Scientist: The target is the ribonuclease P protein component from Actinomycetota: MVVLVAPGSGTTAFVAGRRIGGAVHRNRARRILKAAWREVGTRAREGYDIAFVARGAIRGSKTQDLVAEMEELLTRAGVMGA

The starting design is a 75-residue minibinder: SEDEIIDLQTYLAIEYLDAVDTMSSEERQIFTRIFIRALKGMRGFGNSIAFDIDEEYSPEERKEGRKEVKEILSQ

Predicted complex (target, then binder):
Amino acid sequence: MVVLVAPGSGTTAFVAGRRIGGAVHRNRARRILKAAWREVGTRAREGYDIAFVARGAIRGSKTQDLVAEMEELLTRAGVMGA
Amino acid sequence: SEDEIIDLQTYLAIEYLDAVDTMSSEERQIFTRIFIRALKGMRGFGNSIAFDIDEEYSPEERKEGRKEVKEILSQ
């Protein structure tokens, strides 16, 4: 996935573009991104707006795979707490 | 480096352009706001974005992405 981070009020966006495929695939991608954020977001610092953009590999991924990836990316971005 | 930042900005713009036509007006406004802030923040902070981007982008996509970055940063 791609993660975009900016200072803000805590708004999140879950994005699945044309490269994911049709509407069924895009809806699934957004759903599993949201599910991963529900787990990871409890440990995230406040004061950031975040957009999560699905990439093609997400079609073969499970929520647990996304949790690990999301936590790593947010840690690199300085969003994760202690 | 500055070249790495420019490349990241370009790749983000490609992902943005790929997604904007797939969303509602409300979703597009939210994503666009985050995208612009993240893009501009990269010049000031250097760590606003974390992701794994590789050679999946064509030369044509890279050109369009750079054009979009230039338009945004000229505002």

What is the site like?

Colleague: Every structure and binding outcome here is computed rather than measured. The target's strands offer a hydrophobic face, including Leu4, Val15, Ala51 and Val53, which binder helix 2 covers. Helix 1 meets target Arg18 and Arg19, while a binder loop follows the target's first strand and reaches its Arg55. Each round mutates the best design so far, the reference.

Scientist: What do Asp18Gly, Ile34Tyr and Phe51Tyr do to the interaction?

Colleague: They are predicted to loosen it greatly. Binder Asp18 hydrogen-bonds to target Arg18 and Arg19, Ile34 rests on target Leu4 and Ala51, and Phe51 on target Val2. The variant cannot be placed reliably, so blaming the missing carboxylate or crowding at position 34 is conjecture.

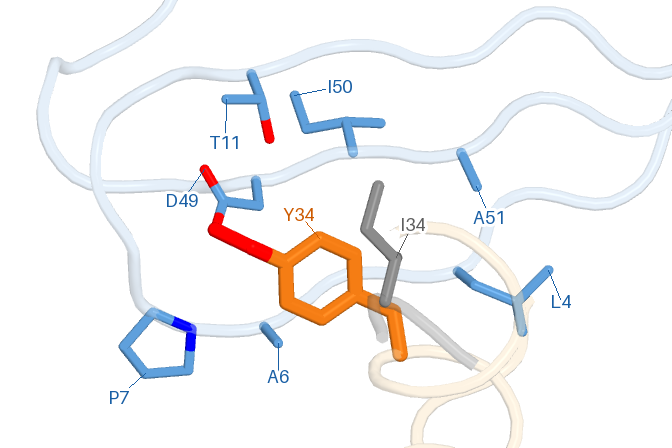
Ile34Tyr near target Leu4, Asp49 and Ala51, with the old side chain gray, the new orange and target residues blue. Throughout, dashed lines are the polar contacts of just the one model drawn; the text counts only contacts that most of the models share.

Scientist: Arg33Tyr with Phe51Asp would impair recognition. True?

Colleague: True, predicted recognition suffers. Binder Tyr33 only grazes target Asp49, where arginine had no lasting contact, and Asp51 gives up target Val2. The binder shifts, and its Asp52 and Asp54 release target Arg55, which may explain the decline.

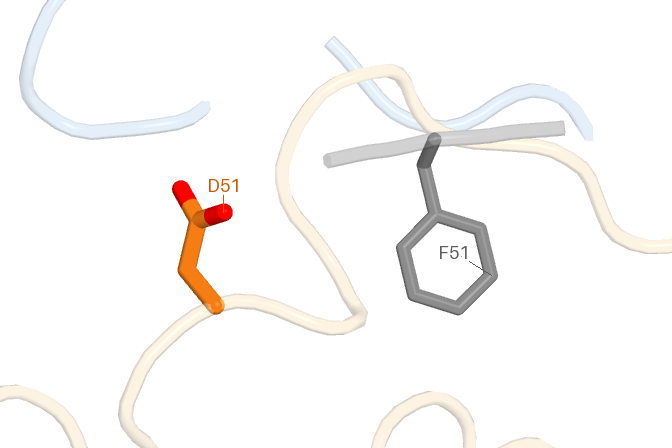
Phe51Asp, with the old binder overlaid on the new pose.

Scientist: Are Ala19Thr, Arg37Tyr and Ile49Phe a help, a hindrance or neither?

Colleague: A large predicted hindrance, with no dependable pose. In the reference, Ala19 brushes target Val15, Arg37 pairs with target Asp49, and Ile49 lies against target Leu4. Tyrosine cannot keep that salt bridge, and the other mutations add bulk, but their effects are inseparable.

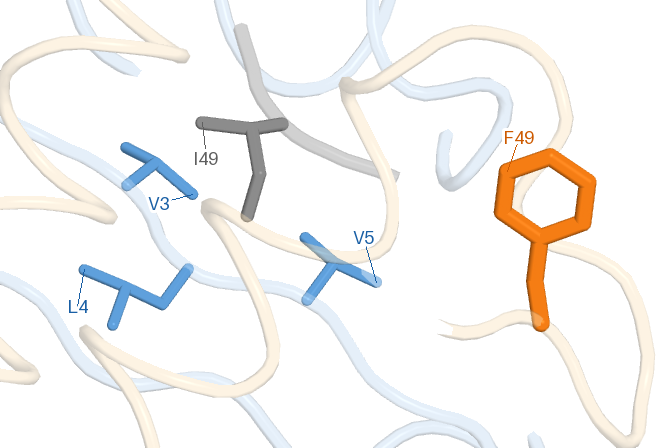
Ile49Phe, overlaid on the earlier pose, beside target Val3, Leu4 and Val5.

Scientist: Up, down or flat: how does Ser48Ala affect binding?

Colleague: Flat, as modelled. A backbone hydrogen bond to target Val5 gives way to packing on target Ala77, and binder Asn47 meets target Pro7. It looks like an even trade, so the reference stays.

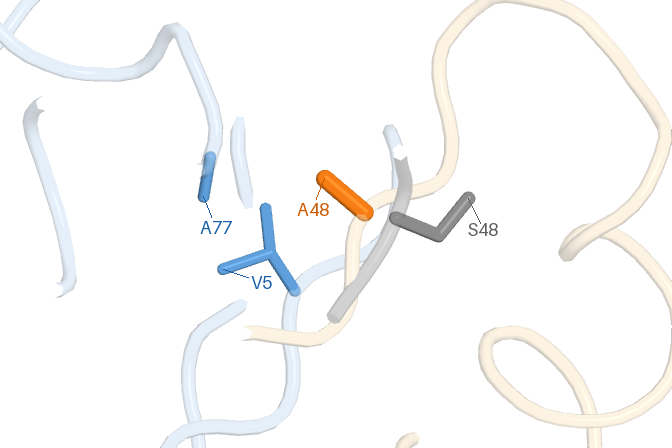
Ser48Ala beside target Val5 and Ala77.

Scientist: Rate Thr22Glu with Arg33Thr.

Colleague: Harmful, most likely, by the prediction. Binder Glu22 gains a salt bridge to target Arg26 but loses threonine's hydrogen bond to the target's Ala16 backbone. Binder Asp18 also loses its backbone bond with target Arg18. Position 33 stays unengaged, so I suspect this backbone-lined spot suits a short side chain at 22.

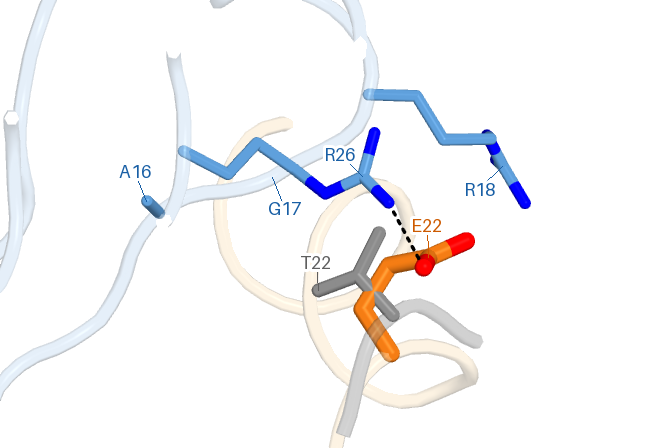
Thr22Glu among target Ala16, Gly17, Arg18 and Arg26.

Scientist: Can Ile14Tyr, Asp21Gln and Phe31Ile be regarded as beneficial?

Colleague: No, they are computed to be very detrimental, leaving the pose uncertain. Binder Ile14 only skims target Arg19, but Asp21 pairs with target Arg18, and Phe31 covers target Val15, Ala51 and Val53. Losing the charge or the broad ring could each matter.

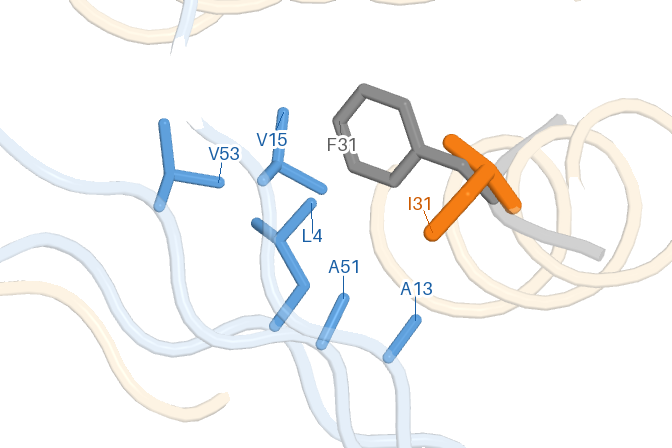
Phe31Ile facing target Val15, Ala51 and Val53.

Scientist: What do Ile14Pro, Ile34Glu and Tyr57Asn do to the interaction?

Colleague: They loosen it in the model, and the binder sits differently. Its Pro14 makes fuller contact with target Arg19, Asn57 loses tyrosine's faint contacts, and Glu34 abandons the patch around target Leu4. A carboxylate probably fits poorly on that greasy surface beside target Asp49, though proline may also disturb helix 1.

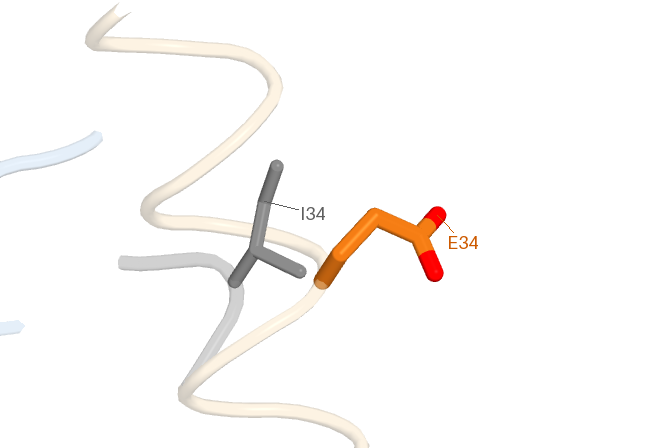
Ile34Glu, with the old binder superposed on the new pose.

Scientist: Phe51Tyr, Asp52Asn and Glu68Leu would impair recognition. True?

Colleague: Not true; predicted recognition improves, and this becomes the reference. Binder Tyr51 keeps target Val2 and adds a backbone hydrogen bond to target Arg76. Residue 52 swaps target Arg55 for bonds to target Met1 and Glu69, plausibly because a neutral amide tolerates an acidic neighbour. Position 68 stays off the interface. Binder Arg37 gains a bond to target Pro7, while Asp54 loses its salt bridge. No mutation earns sole credit.

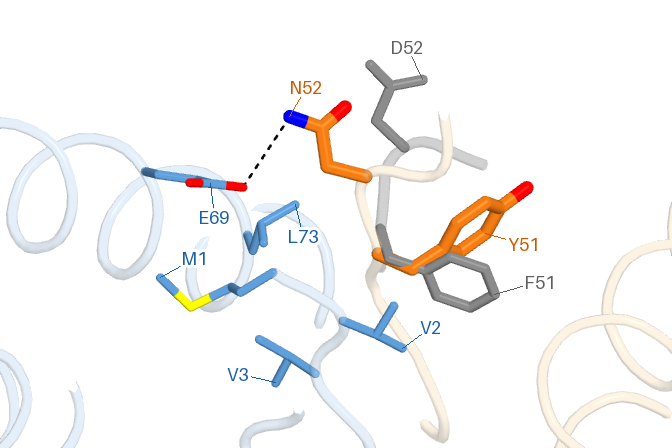
Phe51Tyr and Asp52Asn near target Met1, Val2 and Glu69.

Scientist: Your verdict on Gly41Arg: help, hindrance or neither?

Colleague: Neither, really, for predicted binding. The arginine reaches target Pro7, which glycine does not, but binder Ile53 leaves target Val2. Glycine stays.

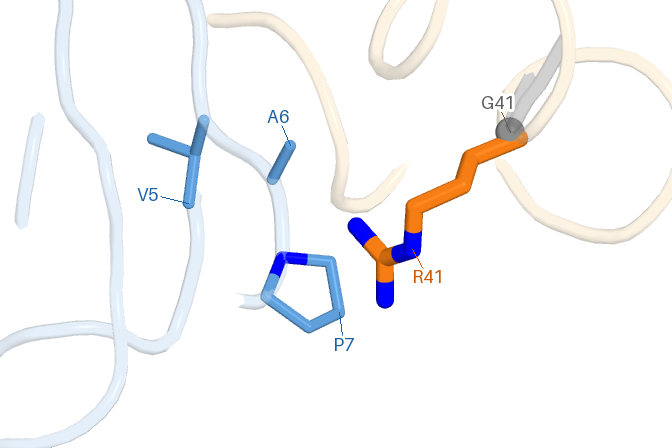
Gly41Arg beside target Val5, Ala6 and Pro7.

Scientist: Up, down or flat for Ala50Leu with Tyr51Glu?

Colleague: Flat, as computed, so neither is kept. Yet the binder shifts, position 50 loses target Val3 and Leu73, and position 51 loses target Val2 and Arg76. The contacts don't explain this tolerance.

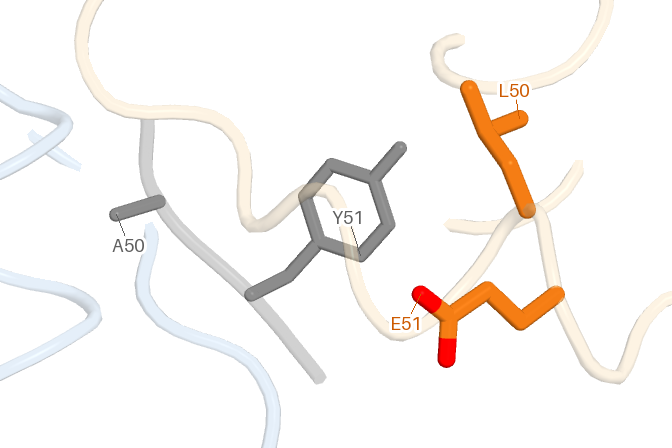
Ala50Leu and Tyr51Glu, with the old binder overlaid on the new pose.

Scientist: Rate Phe31Tyr.

Colleague: Most likely beneficial, the prediction says, and it is carried forward. Either ring covers target Val15, Ala51 and Val53, while binder Met23 slips off target Val15. This mutation alone earns the gain, though no new contact shows why the hydroxyl helps.

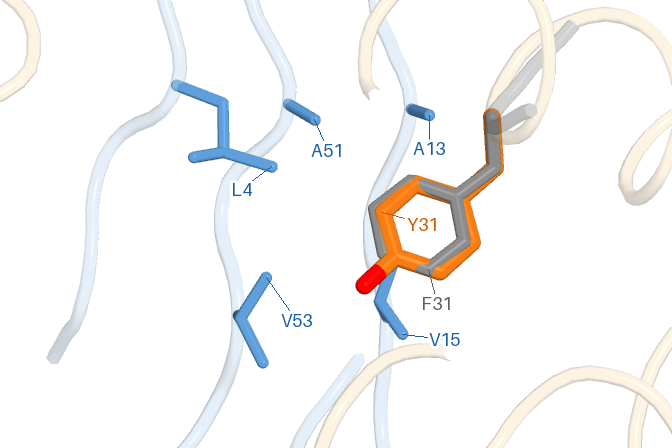
Phe31Tyr facing target Val15, Ala51 and Val53.

Scientist: Can Thr10Val with Leu12Ala be regarded as beneficial?

Colleague: Yes, predicted binding improves, and both join the reference. Position 10 has no lasting contact either way. Binder Ala12 merely brushes target Leu4, where leucine packed, but binder Tyr31 now reaches it. Binder Met23 regains target Val15, and Ser48 bonds to target Val5. The smaller residue may let its neighbours settle, although valine could contribute.

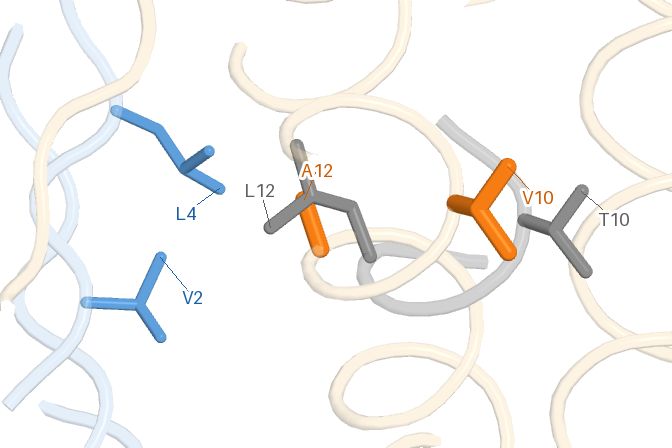
Leu12Ala and Thr10Val, with target Val2 and Leu4.

Scientist: What does Glu55Lys do to the interaction?

Colleague: Nothing notable; the modelled interaction holds. The salt bridge and packing with target Arg55 disappear, suggesting they are dispensable. The reference keeps glutamate.

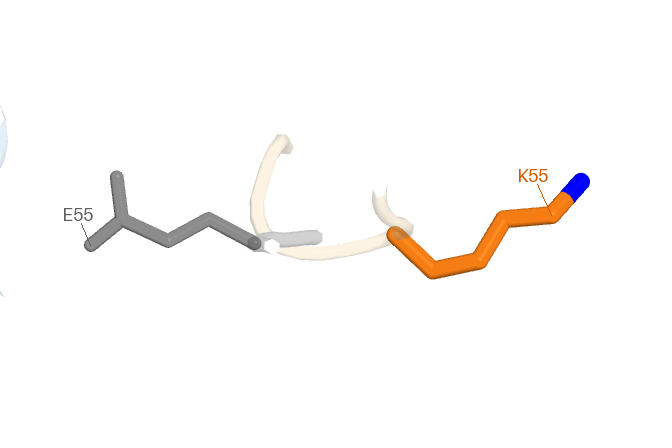
Glu55Lys, with the old binder superposed on the new pose.

Scientist: Phe35Gln, Phe45Leu and Asp54Ala would impair recognition. True?

Colleague: True, according to the prediction. Position 35 loses most of its hold on target Leu4, position 45 its glancing contact with target Pro7, and position 54 its salt bridge to target Arg55, present again in the reference. Binder Ile30 gains target Thr11, but Tyr31 leaves target Leu4. Poorer hydrophobic cover of that leucine is one plausible cause.

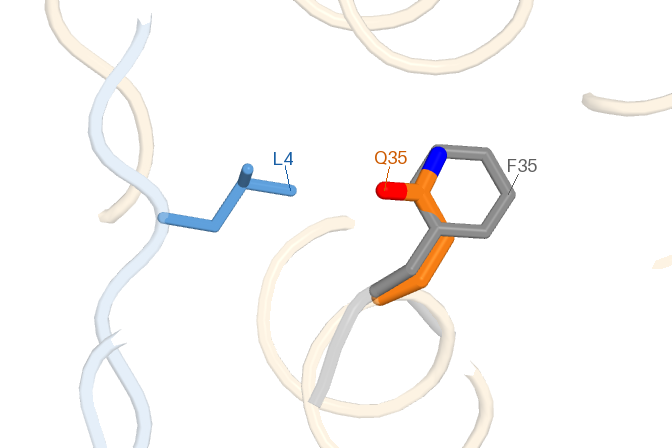
Phe35Gln beside target Leu4.

Scientist: Is Ala50Val a help, a hindrance or neither?

Colleague: Neither, in the model. Valine keeps the backbone bond to target Val3 and extends packing from target Leu73 to Val3, Arg76 and Ala77. Binder Asn47 also bonds to target Arg76. These extra contacts bring no evident benefit, so alanine stays.

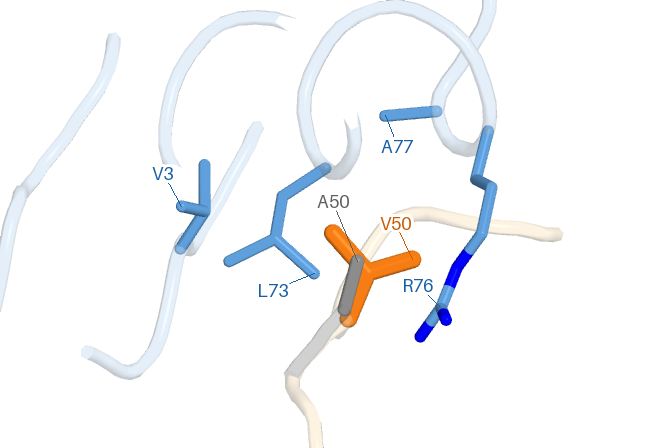
Ala50Val among target Val3, Leu73, Arg76 and Ala77.

Scientist: Up, down or flat for Asp18Glu?

Colleague: Predicted binding is flat, and aspartate stays. Glutamate sheds some packing and hydrogen bonds but keeps the backbone pairing with target Arg18 and contact with target Arg19, which may suffice.

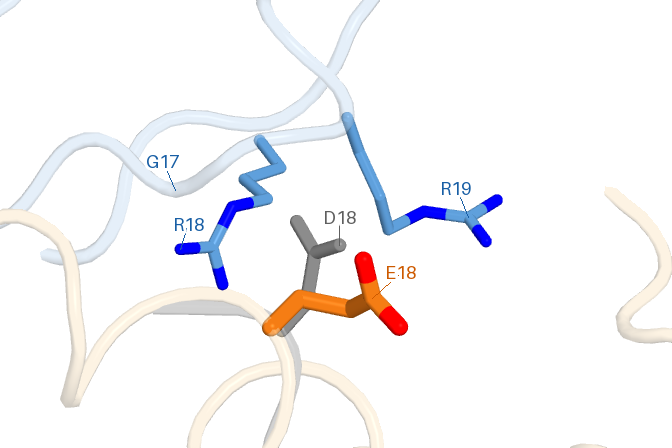
Asp18Glu beside target Gly17, Arg18 and Arg19.

Scientist: Which design is best overall?

Colleague: The one carrying Thr10Val, Leu12Ala, Phe31Tyr, Phe51Tyr, Asp52Asn and Glu68Leu, with a confidently modelled interface and far better predicted binding than the start: SEDEIIDLQVYAAIEYLDAVDTMSSEERQIYTRIFIRALKGMRGFGNSIAYNIDEEYSPEERKEGRKLVKEILSQ

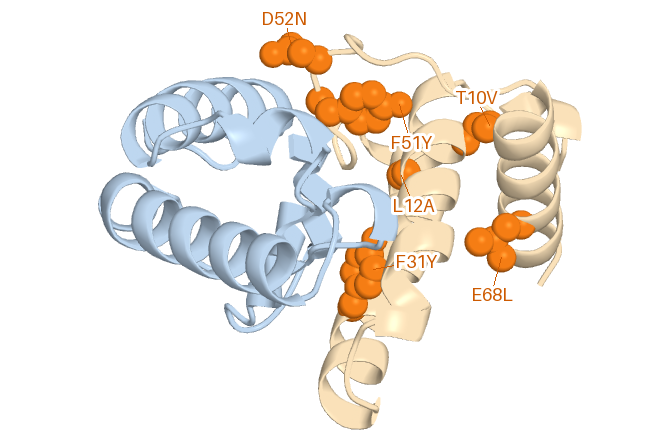
The final complex, with the target pale blue, the binder pale orange and mutated side chains as orange spheres.

Scientist: What does this target want from a binder?

Colleague: The predictions favor hydrophobic cover over target Leu4, Val15, Ala51 and Val53, supplied by binder Ile34, Phe35, Ile49 and a ring at 31, preferably tyrosine. They favor an acid at binder 18 and threonine at 22 against the target's Ala16 to Arg19 stretch, with binder Asp21 and Arg37 meeting opposite charges. The binder's loop pairs its backbone with target Val3 and Val5, followed by Tyr51 and a neutral Asn52, while positions 41, 48, 50 and 55 tolerate change. A small residue at 12 is favored alongside valine at 10.

They disfavor polar replacements at binder 34 and 35, glycine at 18, glutamate at 22, and losing the ring at 31 or the charge at 37, though each warning comes from combined mutations.